# Shaping an antibody Fv against a Leptospira leucine-rich repeat protein

We began with a glutamate. It sat on a strand of our target, a leucine-rich repeat protein from Leptospira kirschneri, with its acidic side chain right beside a patch of hydrophobic residues. Our binder was an antibody Fv. The structures and every rise or fall in binding were computed, and none was checked by measurement.

Target sequence: MTRIPNIRSLDGLSLCSSLLDLRVDSCKKIISLNGIENCIALNILSMIGLKLESLEPIRNLKRLEYVVFAGGTRISNRVDVLYNLPLLRELIVPKHAHLDLSRFPEGCNVRVVN

Starting Fv: VH: EVQLVESGGGLVQPKGSLKLSCAASGFSFSFRLMNWVRQAPGKGLEWVARIYSKLFGSVTYYADSVKDRFTISRDDSQSMLYLQMNNLKTEDTAMYYCVRSNSRYWGQGTSVTVSS VL: DIQMTQSPASLSASVGETVTITCRASGNIKGWLAWFQQKQGKSPQLLVYNTNNLADGVPSRFSGSGSGTQYSLKINSLQPEDFGSYYCQHVSRSSDTFGGGTKLEIK

Predicted structure:
């Protein structure tokens, strides 16, 4: 069971500079996206069933185009980094994030889910 | 490697119909919005249509110049984008490009000529 | 719908010169503007997105600027490979609009 700490974050992604698509699924032990900040080429991020503290690790992933929060994924802190993703075009977010939709790019299609 | 390969262009008479295809590879097609963009000979770029990803209901939008005559569609199982063009006019003569979201990747185009 | 007015329609400049191409939007587009280069016989290539972000592989002699309704593409120290056509683009949820284009001729 020594692999549980490795599931708590994405630190194993430190060498994934060419990764384009990432799905983080249903691992109830993941509480941080730390390590994802090295995935600088990332276009697609799907987060399913997670309980995250923060989105800060994605702040500099400027190539993100498609970001999905699904399967009851929750964020306990700020989501403001989403406003500054310059290529973001399709976003699914939970209602509790309380996003100001007027701050997104005009080309960004935002869907709010419960 | 991302590839977008258009096909189905050709010579067609006014009021005729033509269906363009775009074969996509090298990326997760079903998660991407897609566009058609055209360029008349010697002219600038003109956006034609957009289709959003499946999770966004594959919602479509059209330029006013083609609305009600053209239909964009997608087949995510085959990674194909389509443009059905009906009631064609001479001003529809152009090179037609398949374009992935954010316009980073363009196909090489397929030529459509609408002429008597 | 937003209209994009691009100028000049054409220009000539020598290698080593600096040129500026402008786009004016019919309404505030809040920096959601991209620039493309198209070489003759080729598909367009993205140069700049969201006003001032260089696409991968684009030389640093290219830069974008602007806000509101006025935007510019600047090319410092023109090189022979910069010959071609340039287009601005605004993207919204329901439509895209291209500027009319600028043909840049070197010498």
């Amino acid at each position: 069971m020594t692999r549980i700490p490795n599931i708590r974050s994405l630190d194993g992604l430190s060498l994934c500079s060419s990764l384009l698509d990432l799905r983080v699924d249903s691992c109830k032990k993941i509480i941080s996206l730390n390590g994802i900040e090295n995935c600088i080429a990332l276009n697609i991020l799907s987060m399913i069933g997670l309980k995250l503290e923060s989105l800060e690790p994605i702040r500099n992933l400027k190539r993100l185009e498609y970001v999905v929060f699904a399967g009851g994924t929750r964020i306990s802190n700020r989501v403001d980094v989403l406003y500054n993703l310059p290529l973001l075009r399709e976003l699914i977010v939970p209602k509790h994030a309380h996003l100001d939709l007027s701050r997104f790019p005009e080309g960004c299609n935002v869907r709010v889910v419960n | 490697e991302v590839q977008l390969v258009e096909s189905g262009g050709g010579l067609v008479q006014p009021k005729g119909s033509l269906k363009l295809s775009c074969a996509a590879s090298g990326f997760s097609f079903s998660f991407r919005l897609m566009n058609w963009v055209r360029q008349a000979p010697g002219k600038g770029l003109e956006w034609v249509a957009r289709i959003y990803s499946k999770l966004f209901g594959s919602v479509t939008y059209y330029a006013d110049s083609v609305k009600d005559r053209f239909t964009i569609s997608r087949d995510d199982s085959q990674s194909m984008l389509y443009l059905q063009m009906n009631n064609l006019k001479t001003e529809d003569t152009a090179m037609y490009y398949c374009v992935r979201s954010n316009s980073r990747y363009w196909g090489q185009g397929t030529s459509v000529t609408v002429s008597s | 719908d937003i209209q994009m007015t691009q100028s000049p329609a054409s220009l000539s400049a020598s290698v080593g010169e600096t040129v500026t191409i402008t786009c004016r939007a019919s309404g505030n587009i809040k920096g959601w503007l991209a620039w493309f280069q198209q070489k003759q016989g080729k598909s367009p290539q993205l140069l700049v997105y969201n006003t001032n972000n260089l696409a991968d592989g684009v030389p640093s002699r290219f830069s974008g600027s602007g806000s509101g309704t006025q935007y510019s593409l600047k090319i410092n120290s023109l090189q022979p490979e910069d010959f071609g056509s340039y287009y601005c683009q605004h993207v919204s949820r329901s439509s895209d609009t291209f500027g009319g284009g600028t043909k840049l001729e070197i010498k």

Binder residues carry HC for the heavy chain or LC for the light chain, and unlabelled residues belong to the target. Numbering runs sequentially along each chain, not by an antibody scheme.

That glutamate was E90. In the starting model, the first two heavy-chain loops gathered around it and reached across I44, Y66 and I92. CDR-H3 met E65 and R89, while the light chain covered loops bearing R63, P86 and E106. Each mutant was built from the best design so far, the incumbent, and compared with it.

## 1. HC F56Y

The HC F56Y mutant was dropped, with much weaker predicted binding. In CDR-H2, the phenylalanine had rested against E90, L91, I92 and N109, whereas the tyrosine version yielded no reliable model of the complex. Tyrosine adds only a hydroxyl, but that group needs room and a hydrogen-bonding partner, and this partly hydrophobic spot may have denied it either.

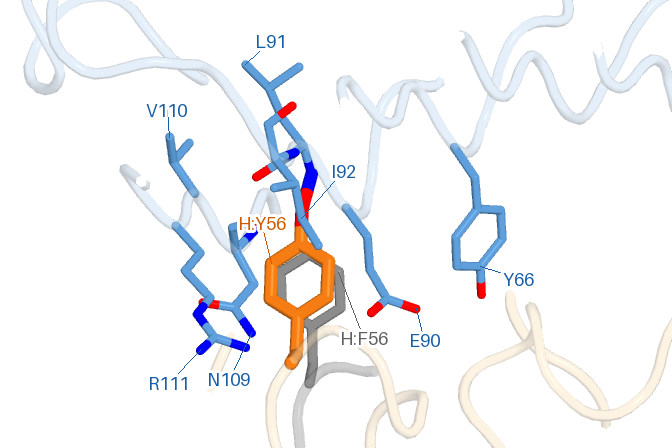
HC F56Y near target Y66, E90, L91, I92 and N109, with the old side chain gray, the new one orange and the target's residues blue. These views use one predicted model apiece and draw its polar contacts as dashes; some don't hold up in repeat predictions, and the text doesn't count them.

## 2. HC L55Y and HC S101F

The bottom line on HC L55Y with HC S101F was far poorer predicted binding. The CDR-H2 leucine had touched Y66 and I92, with its backbone hydrogen-bonded to R111, and the CDR-H3 serine had hydrogen-bonded to E65. This mutant could not be placed with confidence. Both substitutions added bulk and one removed a polar partner for E65, so either could have been responsible.

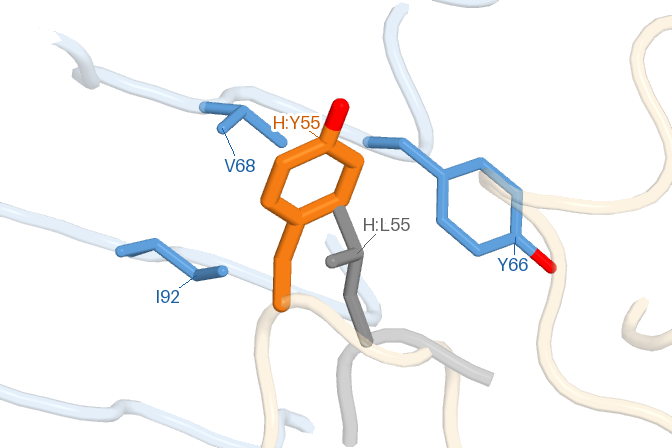
HC L55Y beside target Y66, V68 and I92.

## 3. HC L33I

Once HC L33I was made, the binder was expected to grip more loosely than the incumbent. This CDR-H1 leucine had leaned on E90 and hydrogen-bonded to it through the backbone. With isoleucine, the binding geometry became uncertain. The two are isomers, but isoleucine branches next to the main chain, which may have disturbed that close approach.

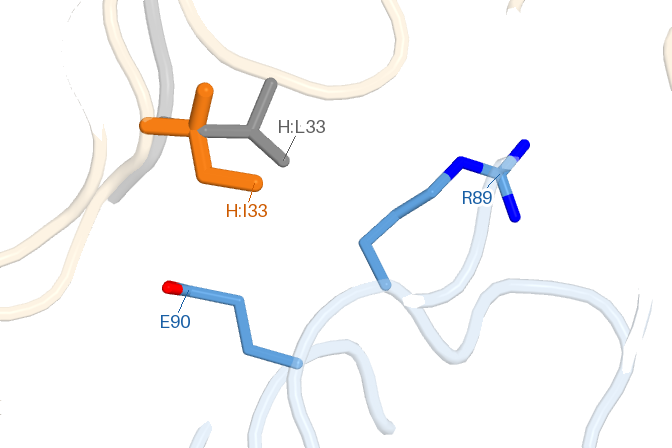
HC L33I beside target R89 and E90.

## 4. LC D56T

For the complex, LC D56T was predicted to be an affinity-reducing substitution. The aspartate in CDR-L2 had formed a salt bridge with R63, and no dependable arrangement emerged for the mutant. Threonine is short and neutral, so it probably gave up the charge pairing without offering much surface in exchange.

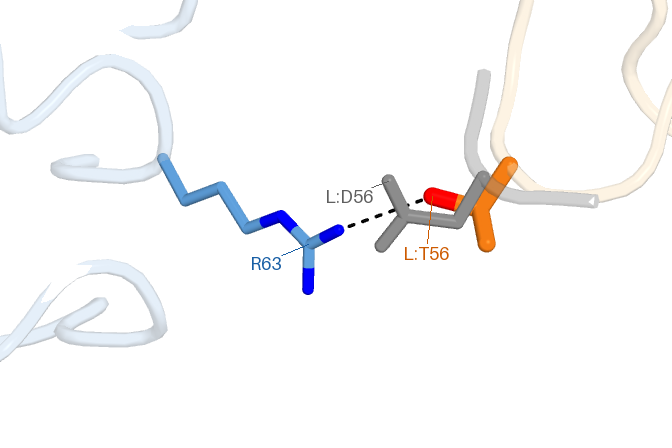
LC D56T beside target R63.

## 5. HC Y52S and LC W32L

The predicted affinity of HC Y52S with LC W32L, set against the incumbent, came out far behind. The CDR-H2 tyrosine had covered E90 and N109, and the CDR-L1 tryptophan had lain against P105 and E106. We had no trustworthy structure afterwards. Shrinking both rings plausibly stripped away broad contact surfaces, though we could not divide the loss between them.

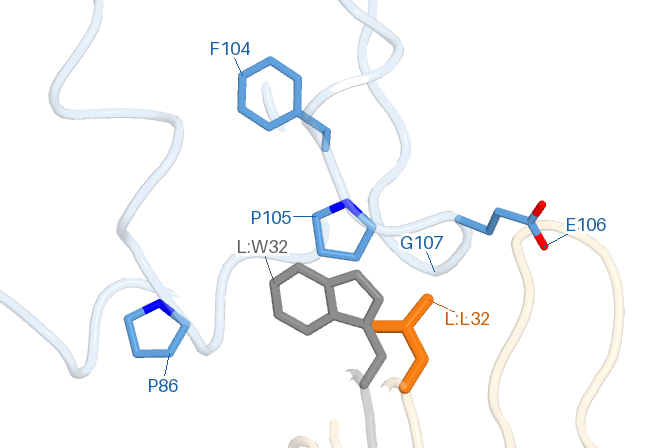
LC W32L near target P86, P105 and E106.

## 6. HC N102F

Grafting HC N102F onto the incumbent greatly loosened its predicted grip. The CDR-H3 asparagine had nestled among E65, L87 and R89, hydrogen-bonding to E65, R89 and the L87 backbone. The mutant found no convincing position on the target. An amide both donates and accepts hydrogen bonds, and a bulky phenyl ring presumably left those polar partners unsatisfied.

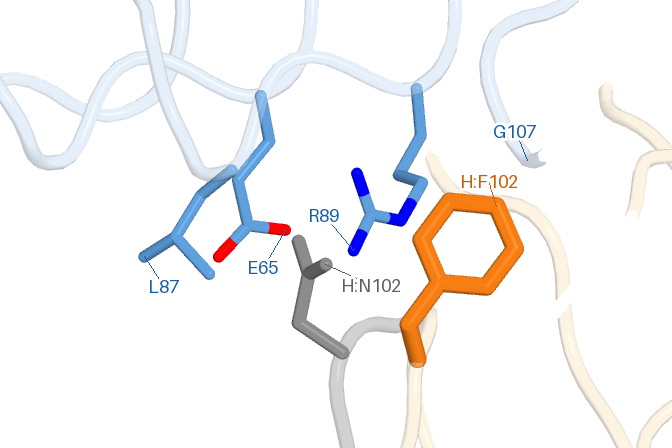
HC N102F, laid onto the earlier design's pose, among target E65, L87 and R89.

## 7. LC S92T

The LC S92T mutant was a keeper, predicted to bind better, and became the incumbent. In CDR-L3, serine had only grazed E106 and G107, while threonine settled against E106, so its extra methyl group may have filled a gap.

Contacts also shifted around R89. It lost its hydrogen bond to HC N102, gained one to the HC S101 backbone, and came near the like-charged HC R50. The benefit therefore need not have been purely local.

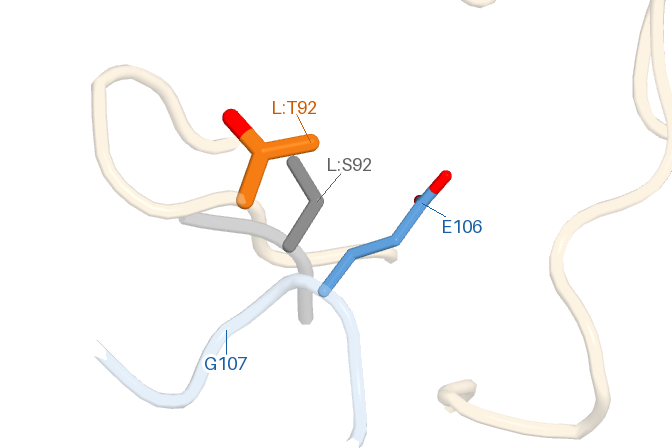
LC S92T beside target E106 and G107.

## 8. HC F31Y

The bottom line on HC F31Y was improved predicted binding, and this mutant took over as incumbent. The CDR-H1 ring kept its contacts with I44 and Y66, and the new hydroxyl could hydrogen-bond to R23. The same chemical step had fared badly at HC F56; here, the likely difference was a polar partner within reach.

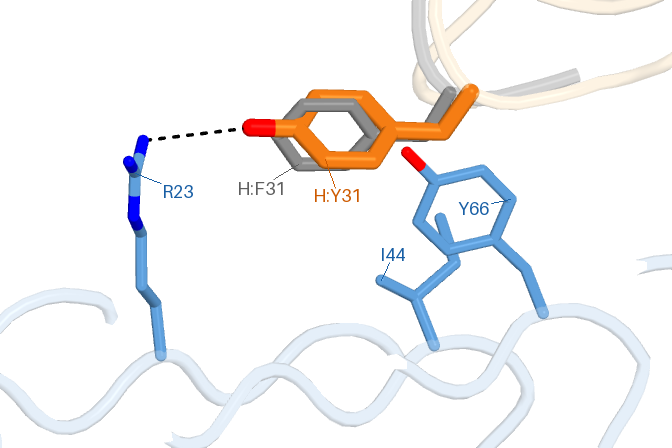
HC F31Y among target R23, I44 and Y66.

## 9. HC Y31F and LC D56Y

With HC Y31F and LC D56Y made, the binder was expected to grip about as tightly as the incumbent, which stayed. The restored phenylalanine touched R23, I44 and Y66 without the hydrogen bond. The light-chain tyrosine lay against R63 in place of the salt bridge, and HC L55 regained contact with I92.

An aromatic face can pair well with arginine, perhaps supplying what threonine had not. Still, a tie between designs differing at two positions could have hidden opposing effects.

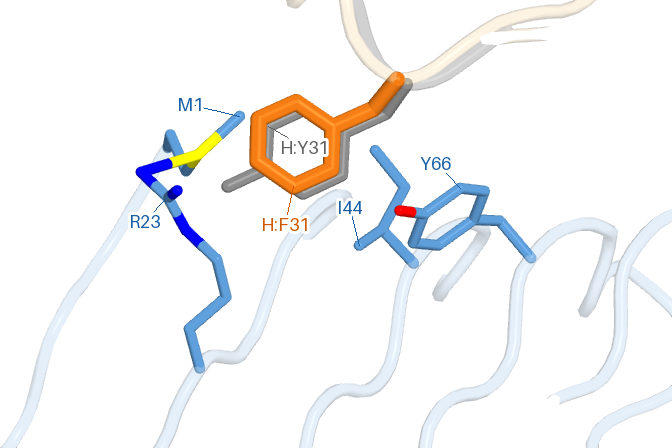
HC Y31F among target R23, I44 and Y66.

## 10. LC V91D and LC D96W

In complex with the target, LC V91D with LC D96W was computed to be strongly affinity-reducing. Both lay in CDR-L3, where the valine had shared a main-chain hydrogen bond with G107 and the aspartate had made no lasting target contact. The mutant's placement was unresolved. A new charge or a large ring might have distorted the loop, but the contacts could not tell us.

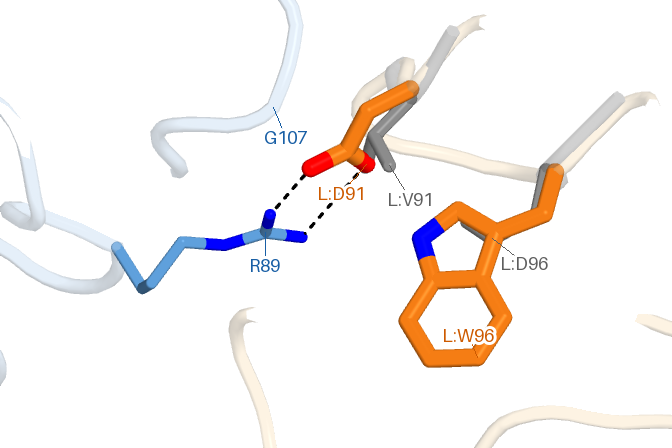
LC V91D and LC D96W near target R89 and G107.

## 11. HC Y31V and LC D56Y

The predicted affinity of HC Y31V with LC D56Y came out far behind the incumbent's, and no credible complex was obtained. The substitutions removed the ring that met R23, I44 and Y66, along with the aspartate paired with R63.

Here we had a useful comparison. Mutant 9 carried the same LC Y56 and held level, differing only in having phenylalanine rather than valine at HC 31. That pointed to the lost ring, since valine was probably too short to span I44 and Y66.

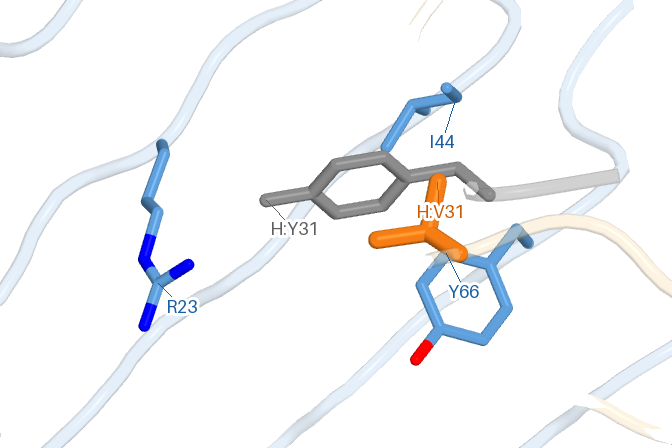
HC Y31V among target R23, I44 and Y66.

## 12. HC L55G and LC T92K

Grafting HC L55G and LC T92K onto the incumbent greatly improved its predicted grip, and both were carried forward. Glycine gave up the leucine's contact with Y66 but preserved the backbone hydrogen bond to R111. Lysine lay against E106, as threonine had.

The contacts alone did not explain so large a gain. Glycine may have relaxed the CDR-H2 turn, and lysine may have suited the acidic E106, although no salt bridge appeared. Neither could take the credit alone.

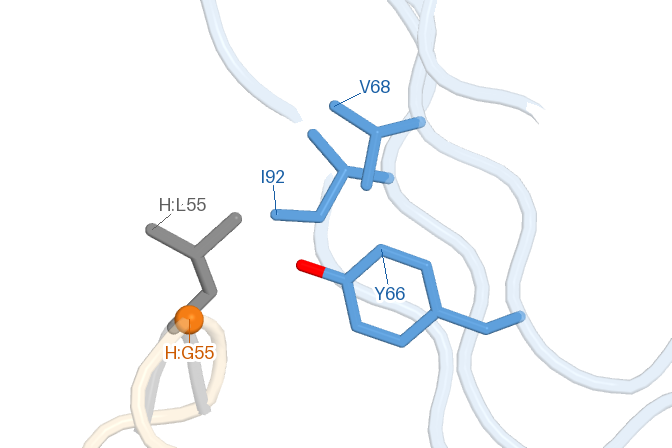
HC L55G near target Y66, V68 and I92.

## 13. HC G57E

The HC G57E mutant brought no predicted gain or loss, and was not retained. This CDR-H2 glycine had no persistent contact with the target, and glutamate merely brushed R111. Opposite charges so loosely associated probably stayed surrounded by water and contributed little.

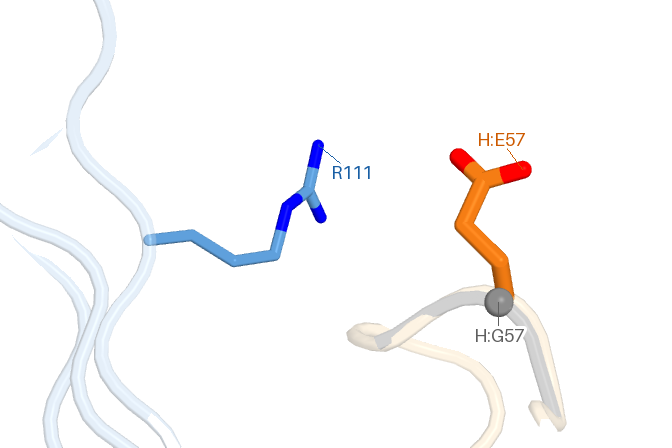
HC G57E near target R111.

## 14. HC L33A and LC N50D

The bottom line on HC L33A with LC N50D was much poorer predicted binding. In the incumbent, the leucine touched R89 and E90, and the CDR-L2 asparagine touched P86. The mutant's docking was too uncertain to read. Alanine may have left a hollow, or aspartate may have been costly to bury against proline; the pairing left both explanations open.

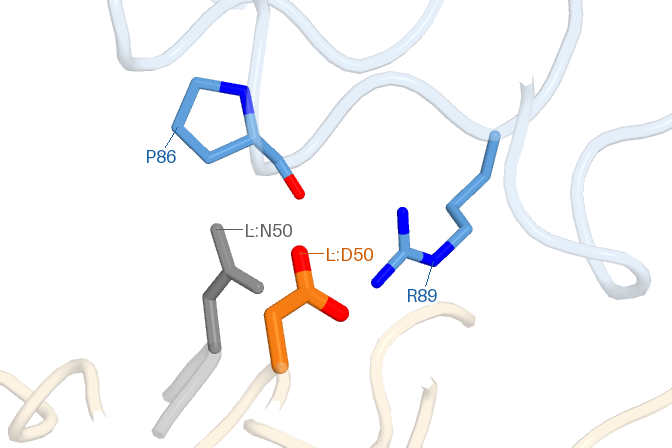
LC N50D near target P86 and R89.

## 15. HC R32I and HC F56L

Once HC R32I and HC F56L were made, the binder was predicted to hold about as tightly as before, so the incumbent remained. In CDR-H1, isoleucine kept the arginine's contact with I44 but lost its salt bridge to E65. Leucine still reached E90, I92, N109 and R111, though no longer Y66 or L91.

Elsewhere, HC R100 gained a hydrogen bond to N43, and LC N50 left P86. The new bond may have offset some losses. At least in combination, both positions accepted aliphatic side chains.

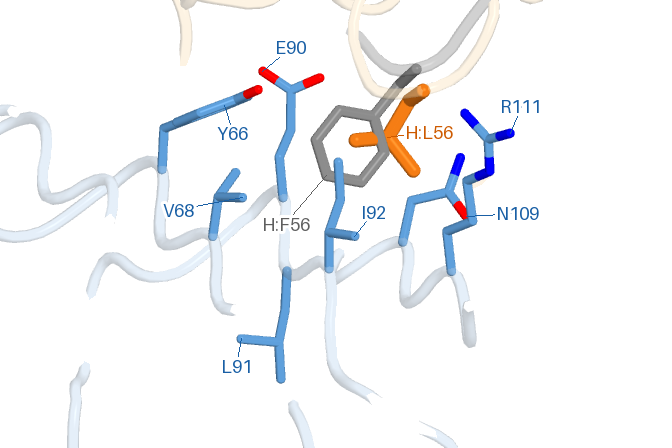
HC F56L among target Y66, E90, L91, I92, N109 and R111.

## 16. HC N102I

For the bound Fv, HC N102I was computed to be an affinity-reducing change. Asparagine had hydrogen-bonded to E65 and the L87 backbone while fitting against R89; isoleucine kept only the R89 contact. HC R104 picked up a salt bridge with E65, and HC L33 lost touch with R89. Together with the phenylalanine result, this suggested that the pocket favored a compact polar group.

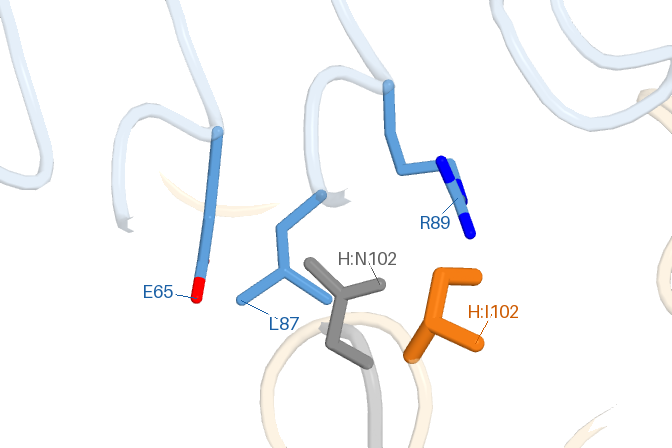
HC N102I among target E65, L87 and R89.

## 17. HC R32D

Set against the incumbent, the predicted affinity of HC R32D came out far behind. Arginine had lain along I44 and paired with E65, and the aspartate mutant produced no well-defined complex. Since isoleucine had been tolerated in mutant 15, losing the salt bridge seemed an incomplete explanation. More likely, aspartate also repelled E65 and made a poor neighbor for I44.

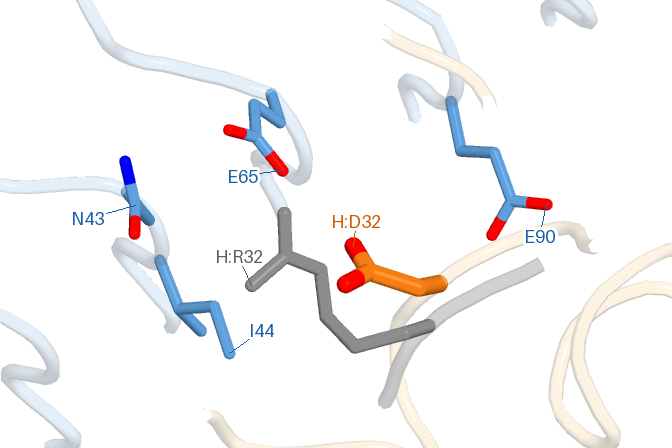
HC R32D near target N43, I44, E65 and E90.

## 18. LC K92G

Grafting LC K92G onto the incumbent loosened its predicted grip, and lysine stayed. Where lysine had pressed against E106, glycine only skimmed R89, E106 and G107. This echoed the step from serine to threonine, suggesting that real side-chain contact with E106 helped. It did not reveal how much of mutant 12's gain belonged to lysine.

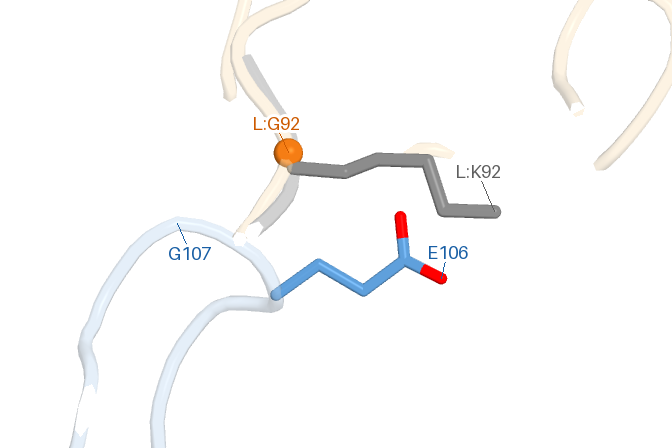
LC K92G beside target E106 and G107.

## What the predictions favored at this target

Mutant 12 was the best design overall, with a confidently modelled interface and far stronger predicted binding than the start. It carried HC F31Y, HC L55G and LC S92K, the last reached by way of threonine.

Final Fv: VH: EVQLVESGGGLVQPKGSLKLSCAASGFSFSYRLMNWVRQAPGKGLEWVARIYSKGFGSVTYYADSVKDRFTISRDDSQSMLYLQMNNLKTEDTAMYYCVRSNSRYWGQGTSVTVSS VL: DIQMTQSPASLSASVGETVTITCRASGNIKGWLAWFQQKQGKSPQLLVYNTNNLADGVPSRFSGSGSGTQYSLKINSLQPEDFGSYYCQHVKRSSDTFGGGTKLEIK

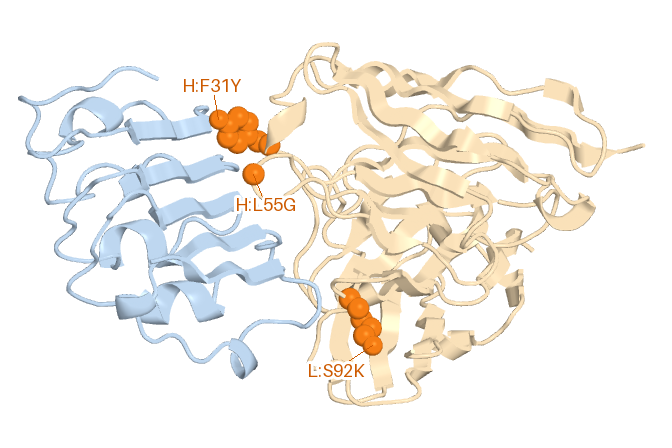
The whole final complex, with the target pale blue, the binder pale orange and the side chains that differ from the start as orange spheres.

On the strands, the predictions favored an aromatic ring at HC 31 over I44 and Y66, preferably tyrosine for its reach to R23. They favored a nonpolar side chain at HC 56 beside I92, and leucine at HC 33 against R89 and E90. Our opening glutamate also stayed covered by HC Y52 and hydrogen-bonded to HC S53.

On the loops, the preference was for asparagine at HC 102, bridging E65 and the L87 backbone, and for a side chain at LC 92 substantial enough to meet E106. The best design paired lysine there with glycine at HC 55. It kept HC R32 opposite E65 and LC D56 opposite R63, although isoleucine and tyrosine, respectively, were tolerated in double mutants.

The predictions argued against an acid at HC 32, hydrophobic replacements for HC N102, valine at HC 31, isoleucine at HC 33, tyrosine at HC 56 and threonine at LC 56. Above all, they favored keeping close-fitting hydrophobic surfaces intact and placing polar groups where the target offered a partner.